A nanobody against a winged helix-turn-helix protein from Bacteroidales

The target was a winged helix-turn-helix domain-containing protein from Bacteroidales, or possibly one domain of it, with the sequence: MDKSTIGENAGIVWRTLHDNTFSWEELLRHTGLNPLELACAVGWLAREDKITVSYRNGILHFGTYHETYY

The starting binder was a nanobody (VHH) of 120 residues: QGQLVESGGGLVQPGGSLRLSCADAGSGFKILLMGWYRQAPGKERELVARIIRSGTKVYADFVKGRFTISRDNAKSTLYLQMNSLKPEDTAMYYCAKLVMVAVLDFREYWGQGTRVTVSA

In silico complex, binder last:
């Protein structure tokens, strides 16, 4: 897995997060990435400040800065 | 430049089937994912199905096995086979694709939509 592949996977994750906020397990299912691929993609997005990371009831959740009016 | 053109919508009775097509004129950039979305009047646009460049397919919970997404790479066309249609499936259906034009520079393109009406 190289930097180009990590960047592509980051795009998949980033776009998936425009549809909803997801838990780790939901992201694995909705992106089709394995845990290593997802972790690298999420890490890159977090470093570039393209996603949000939060805990909800002790479960890690991911979102995006997608702006929604209404 | 990434033009997407949907077709195959129409009027159908409950229980019927439709096959939506999305012709992709191509942009020269690698497609990371493609998907079908729908929007009913007064509702927010929602994901119906997505296919990722790995071939992984993701369906919304409301699909419940009734729809199948597929892509014909030779024809550069995305499909949505919709079976067992219900009145609540009535909506404008949109095709979308995500491409990467540079590192972390993602572009999303949408079609104009095709209308699906399911009514007794």
């Amino acid at each position: 897995m190289d930097k180009s592949t990590i960047g592509e996977n980051a795009g998949i994750v980033w776009r998936t997060l425009h549809d909803n906020t997801f838990s780790w397990e939901e992201l694995l299912r909705h992106t089709g990435l394995n845990p290593l691929e997802l972790a690298c993609a999420v890490g890159w997005l977090a470093r570039e400040d393209k996603i949000t990371v939060s805990y909800r009831n002790g479960i890690l959740h991911f979102g995006t800065y997608h702006e929604t009016y209404y | 430049q990434g033009q997407l053109v949907e077709s195959g919508g129409g009027l159908v009775q409950p229980g019927g089937s439709l096959r939506l097509s999305c012709a992709d004129a191509g942009s020269g950039f690698k497609i990371l994912l493609m998907g079908w979305y729908r929007q009913a009047p007064g509702k927010e646009r929602e994901l119906v199905a997505r296919i990722i460049r790995s071939g992984t397919k993701v369906y919304a919970d409301f699909v419940k096995g009734r729809f199948t997404i597929s892509r014909d790479n030779a024809k550069s066309t995305l499909y949505l086979q919709m079976n067992s249609l219900k009145p609540e499936d009535t909506a404008m259906y949109y095709c979308a694709k995500l491409v990467m034009v540079a590192v972390l520079d993602f572009r999303e393109y949408w079609g104009q939509g095709t209308r699906v009406t399911v009514s007794a």

All structures and binding effects described here were computed, not measured. Residues are numbered sequentially along each chain, not by an antibody scheme.

The site was mostly helical. One stretch of the target presented acidic Glu8 and Asp19, basic Arg15, and a nonpolar surface made of Gly11, Ile12 and Trp14. The nanobody met this stretch with all three of its binding loops (CDR1 to CDR3) and with framework residue Tyr37. CDR2 also reached target His30, Thr31 and Gly32, where a helix gave way to a loop, while CDR3 reached target Trp44, Glu48 and Lys50. Each variant was compared with the parent sequence, meaning the best design up to that point.

(1) In silico, serine in place of Thr56 together with isoleucine in place of Leu98 lowered affinity for the target. In the parent sequence, Thr56 of CDR2 rested on target Gly32, and Leu98 of CDR3 lay against target Gly11 and Arg15. The variant could not be placed reliably on the target. Losing a methyl group at 56 or moving the branch point at 98 may have loosened the fit, but the two effects could not be separated. Neither edit was kept.

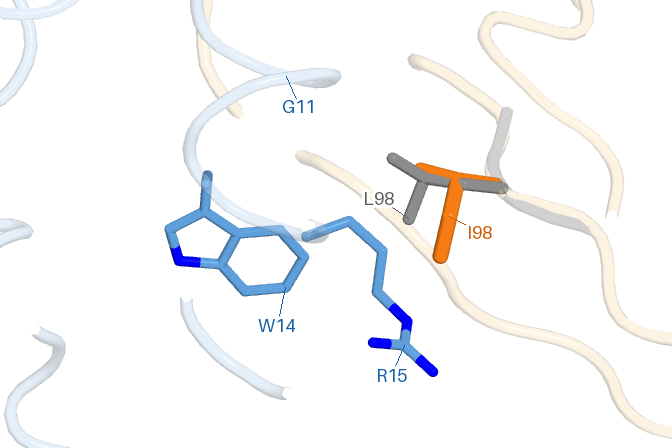
Isoleucine (orange) in place of Leu98 (gray), with target Gly11, Trp14 and Arg15 (blue). Here and below, any dashes link polar atoms that lie close in one sampled model; the text follows the consensus of the predictions, so the two can differ.

(2) Arginine in place of Lys30, set against the parent sequence, gave a tie in predicted binding. At this CDR1 position, both side chains lay against target Glu8 and formed a salt bridge with it. Either long, positively charged residue apparently served, and lysine stayed.

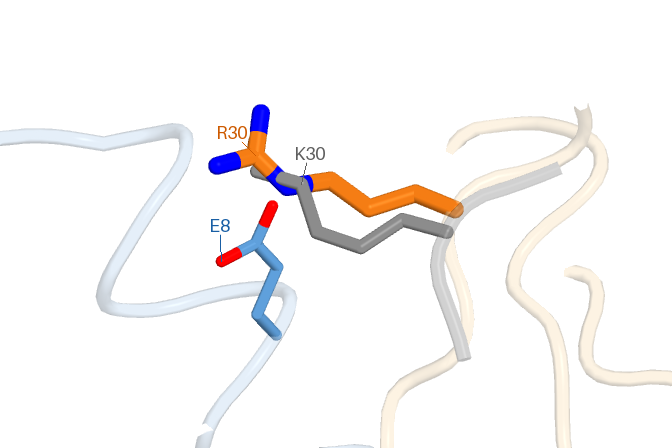
Arginine in place of Lys30, with target Glu8.

(3) With arginine in place of Leu98, the computed affinity was far lower. Leucine had offered a hydrocarbon surface to target Gly11 and Arg15. No dependable binding geometry emerged for the variant, but a longer, positive side chain would plausibly crowd this spot and repel Arg15. Leucine was retained.

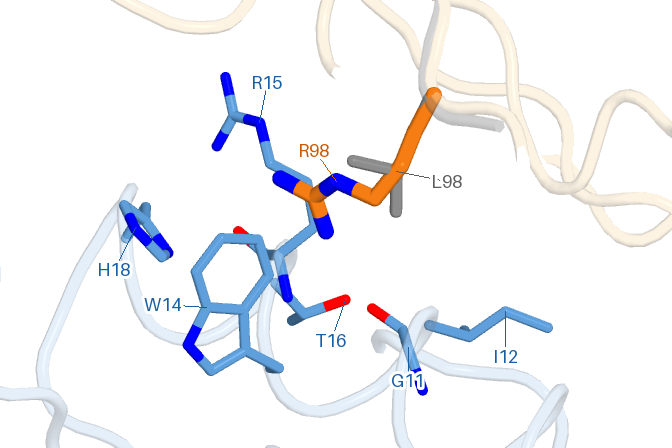
Arginine in place of Leu98, overlaid on the parent pose, with target residues including Gly11, Trp14 and Arg15.

(4) Tyrosine in place of Leu32 was predicted to leave the nanobody much less able to bind. This CDR1 leucine had fitted against target Glu8 and Gly11, where the absence of a glycine side chain allows a close approach to the helix. A rigid phenol ring may have been too large for that space, although the variant's placement was too uncertain to show it. The edit was dropped.

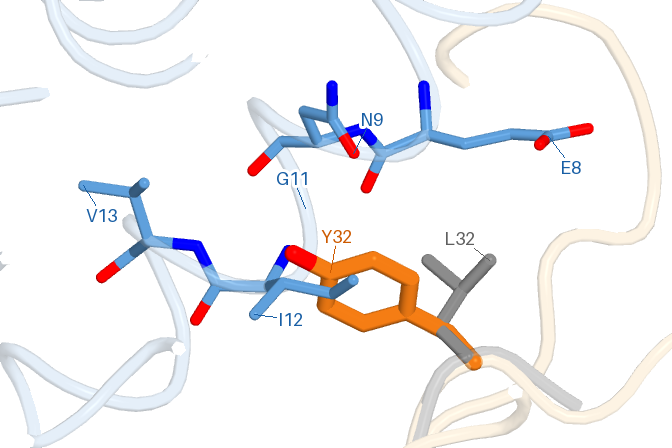
Tyrosine in place of Leu32, overlaid on the parent pose, with target residues including Glu8, Gly11 and Ile12.

(5) By calculation, isoleucine in place of Val58 raised affinity for the target. This CDR2 position touched target His30 before and after the edit, and elsewhere binder Phe106 gained a contact with target Ala10. Isoleucine keeps the branching of valine and adds one carbon, which may have filled the space beside the histidine more fully. The variant became the parent sequence.

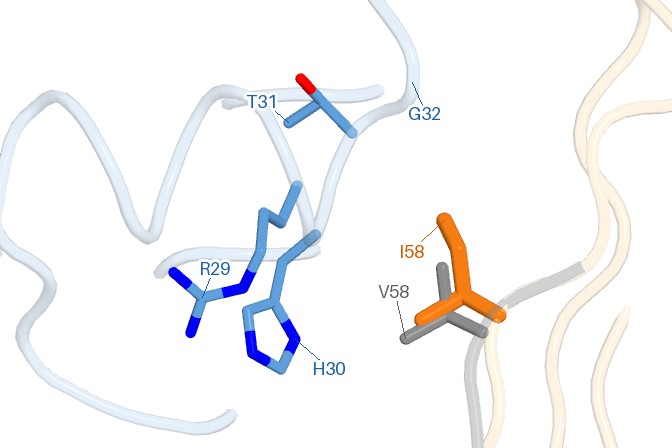
Isoleucine in place of Val58, with target Arg29, His30, Thr31 and Gly32.

(6) Between tyrosine in place of Thr56 and the parent sequence, the advantage in predicted binding went to the variant. Threonine had only grazed target Gly32. Tyrosine spread across target Arg29, Thr31 and Gly32 and made a hydrogen bond to the backbone of Arg29. Backbone groups are often available where a helix ends, and the longer side chain seemed able to reach one while covering the adjacent surface. The edit was carried forward.

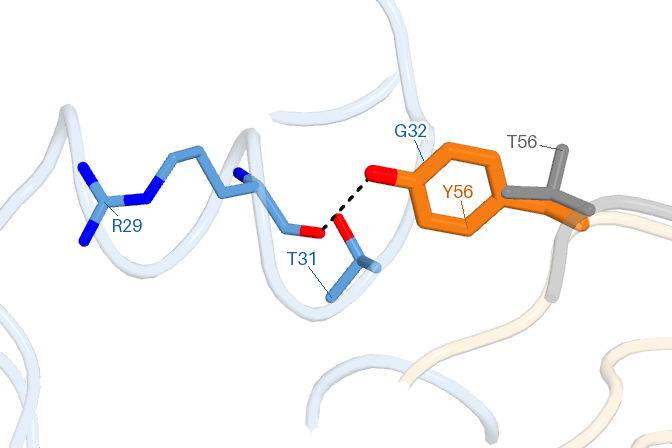
Tyrosine in place of Thr56, with target Arg29, Thr31 and Gly32.

(7) After arginine was put in place of Lys30 in this newer parent sequence, the modelled affinity was about the same. The packing and salt bridge with target Glu8 persisted, and arginine added a hydrogen bond to target Ser4. That bond brought no evident benefit, perhaps because it merely replaced bonds to water. Lysine again stayed.

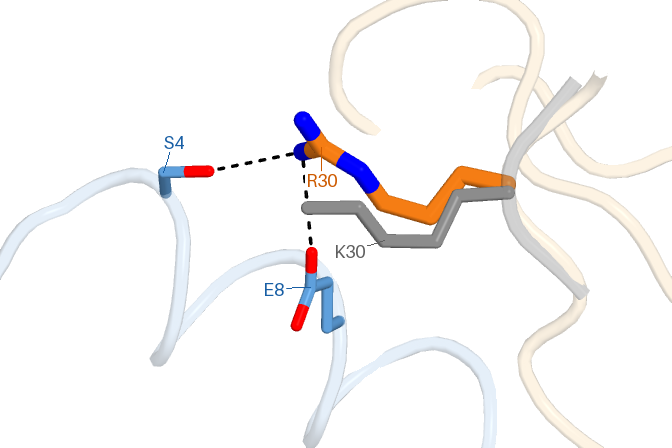
Arginine in place of Lys30, with target Ser4 and Glu8.

(8) Tryptophan in place of Phe106 was expected to leave the nanobody about as able to bind as before. The CDR3 phenylalanine had lain on target Gly11 and Trp14. Tryptophan kept both contacts, extended to target Ala10 and Leu45, and made a hydrogen bond to the backbone of target Gly7. These added contacts did not explain the unchanged outcome, and the edit was not adopted.

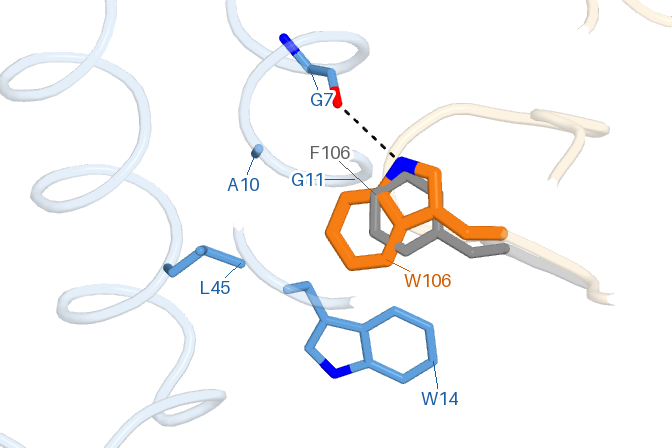
Tryptophan in place of Phe106, with target Gly7, Ala10, Gly11, Trp14 and Leu45.

(9) In the model, asparagine in place of Tyr56 lowered affinity for the target. Asparagine found a hydrogen bond to the backbone of target Gly32, but gave up the one to Arg29 along with the ring's coverage of Arg29, Thr31 and Gly32. A backbone hydrogen bond alone thus seemed a poor substitute for the reach and surface of tyrosine, which was retained.

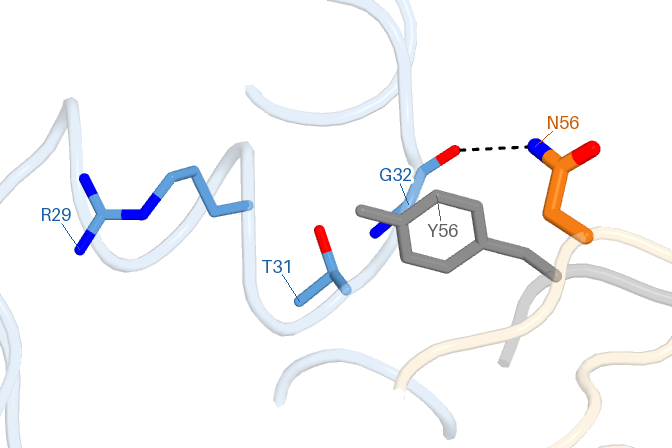
Asparagine in place of Tyr56, with target Arg29, Thr31 and Gly32.

(10) Against a variant with phenylalanine in place of Leu32 and arginine in place of Tyr56, the parent sequence held a large advantage in predicted binding. The new contacts were unknown, since no trustworthy complex was obtained. One edit again put a ring where leucine had met target Glu8 and Gly11, and the other removed the tyrosine lying over target Arg29, Thr31 and Gly32. Either or both could have been responsible, and both were discarded.

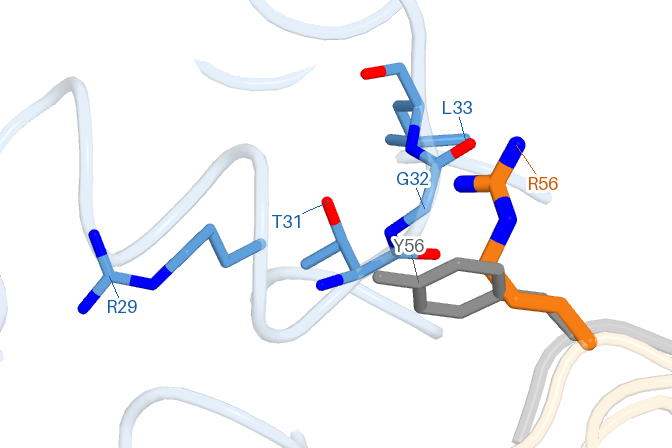
Arginine in place of Tyr56, overlaid on the parent pose, with target Arg29, Thr31, Gly32 and Leu33.

(11) With phenylalanine in place of Leu33 and aspartate in place of Glu108, the computed affinity was much lower. Both original residues had touched target Arg15: Leu33 of CDR1 lay against it and Ile12, while Glu108 of CDR3 formed a salt bridge with it. The variant's position on the target was unresolved. The ring may have crowded the helix, or the shorter acid may have fallen short of its partner. Neither edit went forward.

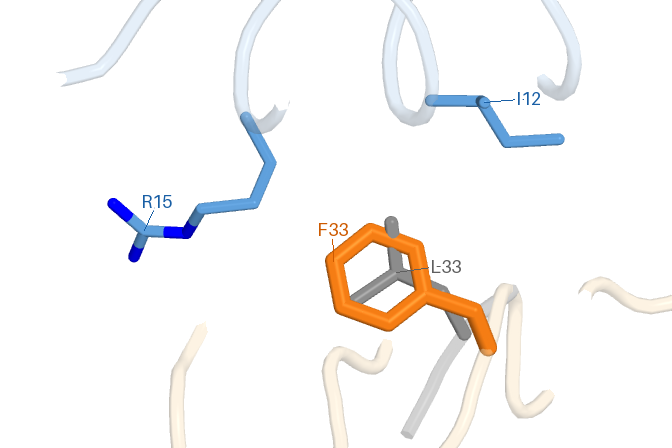
Phenylalanine in place of Leu33, with target Ile12 and Arg15.

(12) Tryptophan in place of Leu33 was predicted to leave the nanobody far less able to bind. Again there was no reliable model of the complex, but here the loss belonged to a single edit. It suggested that the space against target Ile12 and Arg15 suited a compact aliphatic side chain and could not take a broad indole. Leucine remained.

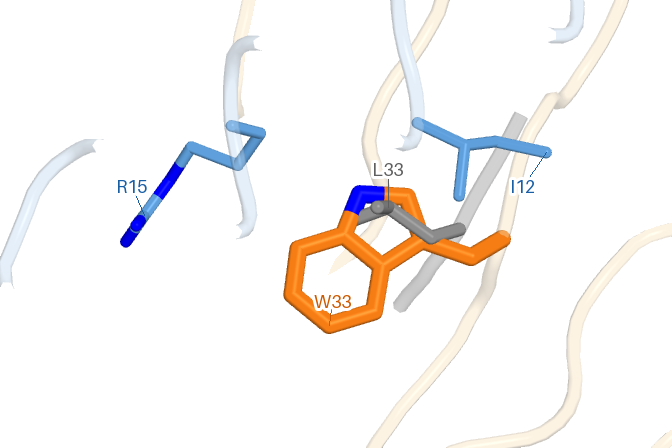
Tryptophan in place of Leu33, with target Ile12 and Arg15.

(13) In silico, glycine in place of Leu104 did not appreciably alter affinity. This CDR3 leucine had touched target Trp44, Glu48 and Lys50, whereas glycine made only a hydrogen bond from its backbone to Lys50. Either the side chain contributed little or the new bond made up for its loss. The parent sequence was left as it was.

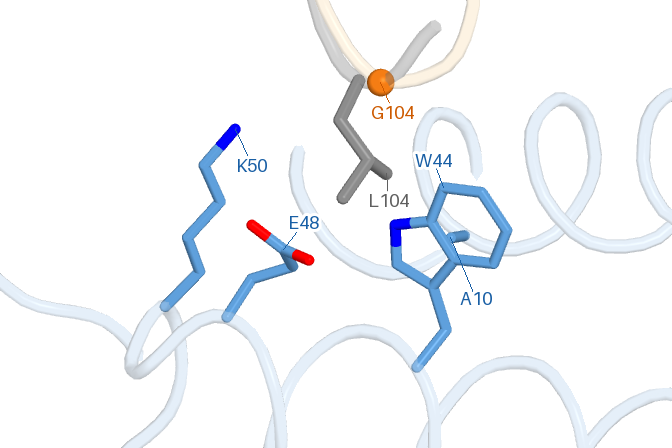
Glycine in place of Leu104, with target Ala10, Trp44, Glu48 and Lys50.

(14) When proline in place of Lys30 and lysine in place of Ile52 were together compared with the parent sequence, predicted binding strongly favored the parent. Proline had no lasting contact with the target, so the salt bridge from position 30 to Glu8 disappeared. Lys52 in CDR2 kept the contact with target Ile12 and added hydrogen bonds to the backbone of target Thr31 and Gly32. The wider interface also shifted. Binder Tyr37, Ile58 and Leu98 gained contacts, but Leu32 parted from target Gly11, Leu33 parted from target Ile12, and Tyr56 lost its hydrogen bond to target Arg29. The losses apparently outweighed the gains, though neither edit could be singled out, and both were dropped.

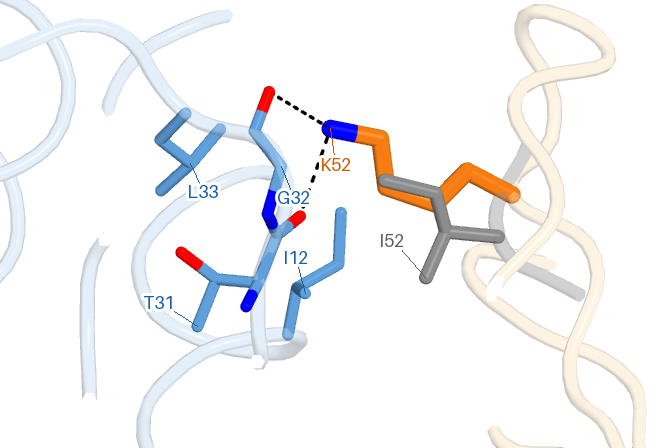
Lysine in place of Ile52, with target Ile12, Thr31, Gly32 and Leu33.

(15) After glycine was put in place of Arg53 and glutamate in place of Ile58, the modelled affinity was lower. Glycine removed the CDR2 salt bridge to target Glu8, while glutamate stayed against target His30 and added a hydrogen bond to it. Nearby, binder Arg50 lost both its salt bridge with target Asp19 and its proximity to the like charge of Arg15, bonding instead to target Thr16 and the backbone of His30. Binder Ile52 gained a contact with target Thr31. The new interactions may not have repaid the lost salt bridges, but each edit's share was unknown. Neither was kept.

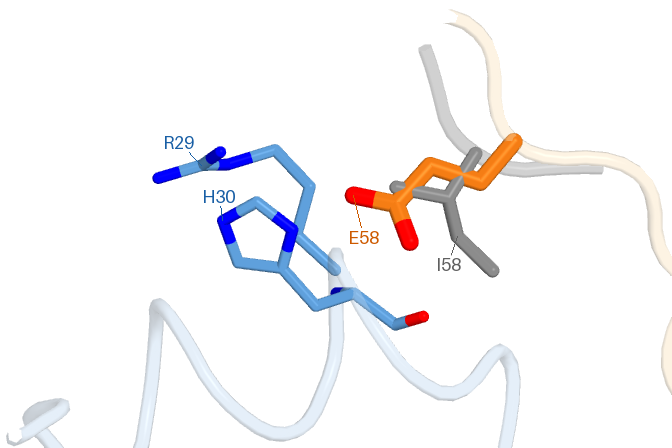
Glutamate in place of Ile58, with target Arg29 and His30.

(16) Tyrosine in place of both Phe29 and Phe106 was expected to leave the nanobody better able to bind. Position 29 in CDR1 made no consistent contact with the target in either form. Tyr106 preserved the ring contacts with target Gly11 and Trp14 and added hydrogen bonds to the backbone of Gly7 and Gly11, where the glycines left the helix accessible. This was the more visible explanation, although an indirect effect of Tyr29 on its loop could not be excluded. Both edits entered the parent sequence.

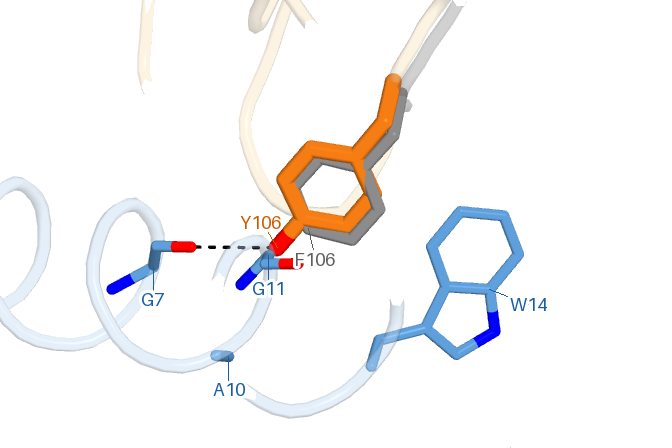
Tyrosine in place of Phe106, with target Gly7, Ala10, Gly11 and Trp14.

(17) By calculation, arginine in place of Lys30 with phenylalanine in place of Leu33 greatly lowered affinity. Arginine maintained the salt bridge with target Glu8, and phenylalanine touched target Ile12 and Arg15 as leucine had. The only contact lost, between binder Val103 and target Trp44, hardly explained so large a fall. Because arginine alone had been neutral in earlier parent sequences, the ring at 33 was the likelier cause. The variant was set aside.

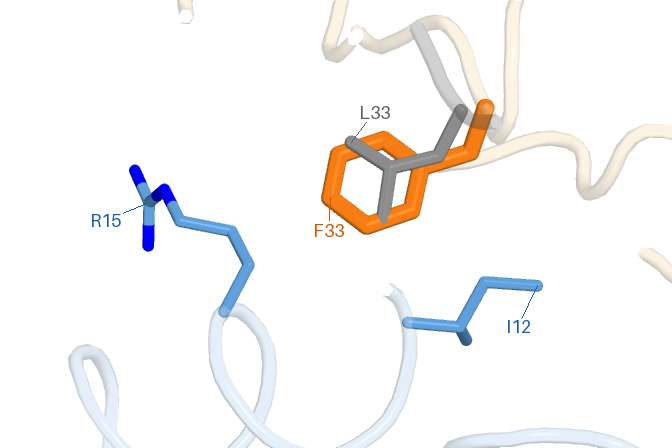
Phenylalanine in place of Leu33, shown beside target Ile12 and Arg15.

(18) Tyrosine in place of Met100 left the advantage in predicted binding with the parent sequence. Both residues lay against target Glu8 from CDR3, so the contacts did not account for the difference. Flexible methionine may simply have adapted to the surface better than a rigid ring, and it was retained.

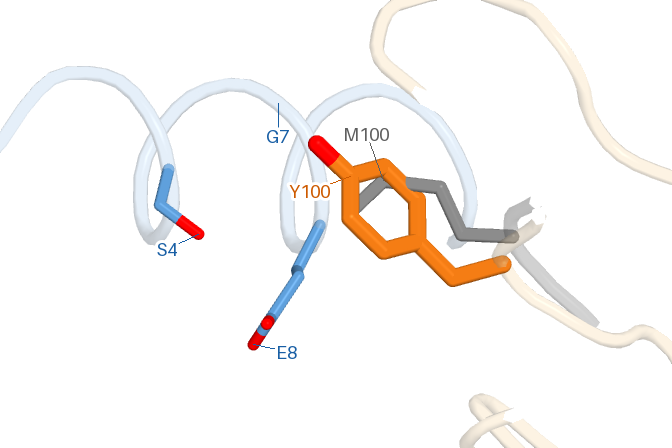
Tyrosine in place of Met100, with target Ser4, Gly7 and Glu8.

The best design overall was variant 16, which carried tyrosine in place of Phe29, Thr56 and Phe106, and isoleucine in place of Val58. Its predicted binding was far better than that of the starting nanobody, and its interface was modelled with moderate confidence.

Its sequence was: QGQLVESGGGLVQPGGSLRLSCADAGSGYKILLMGWYRQAPGKERELVARIIRSGYKIYADFVKGRFTISRDNAKSTLYLQMNSLKPEDTAMYYCAKLVMVAVLDYREYWGQGTRVTVSA

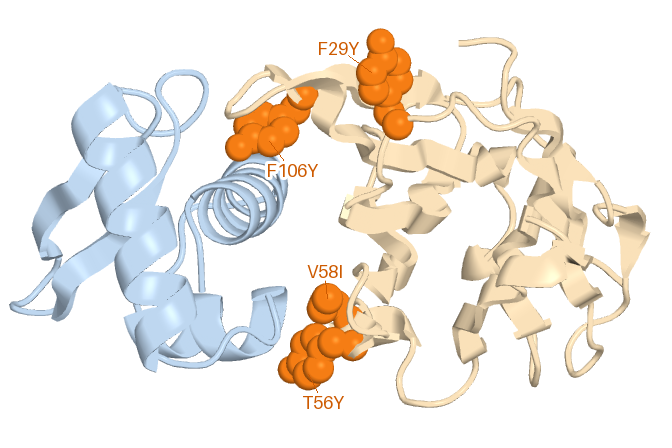
The whole final complex, with the target in pale blue, the binder in pale orange and the side chains that differ from the start as orange spheres.

Along the target helix bearing Gly11, Ile12 and Arg15, the predictions favored leucine at binder positions 32, 33 and 98. Around these they favored complementary charges: lysine or arginine at 30 and arginine at 53 facing target Glu8, and glutamate at 108 facing target Arg15, although these salt bridges were challenged only in paired edits. Position 106 suited an aromatic ring over target Gly11 and Trp14, with tyrosine faring best when accompanied by Tyr29. At the helix end around target His30, the preferred residues were tyrosine at 56, which combined packing with a backbone hydrogen bond, and isoleucine at 58. The side chain at 104 appeared dispensable.

The predictions went against aromatic rings at binder positions 32 and 33, arginine at 98, tyrosine at 100, asparagine at 56, and variants that gave up a salt bridge to target Glu8. Extra hydrogen bonds were no guarantee of a predicted gain, and accompanied one only where the existing packing was preserved or extended.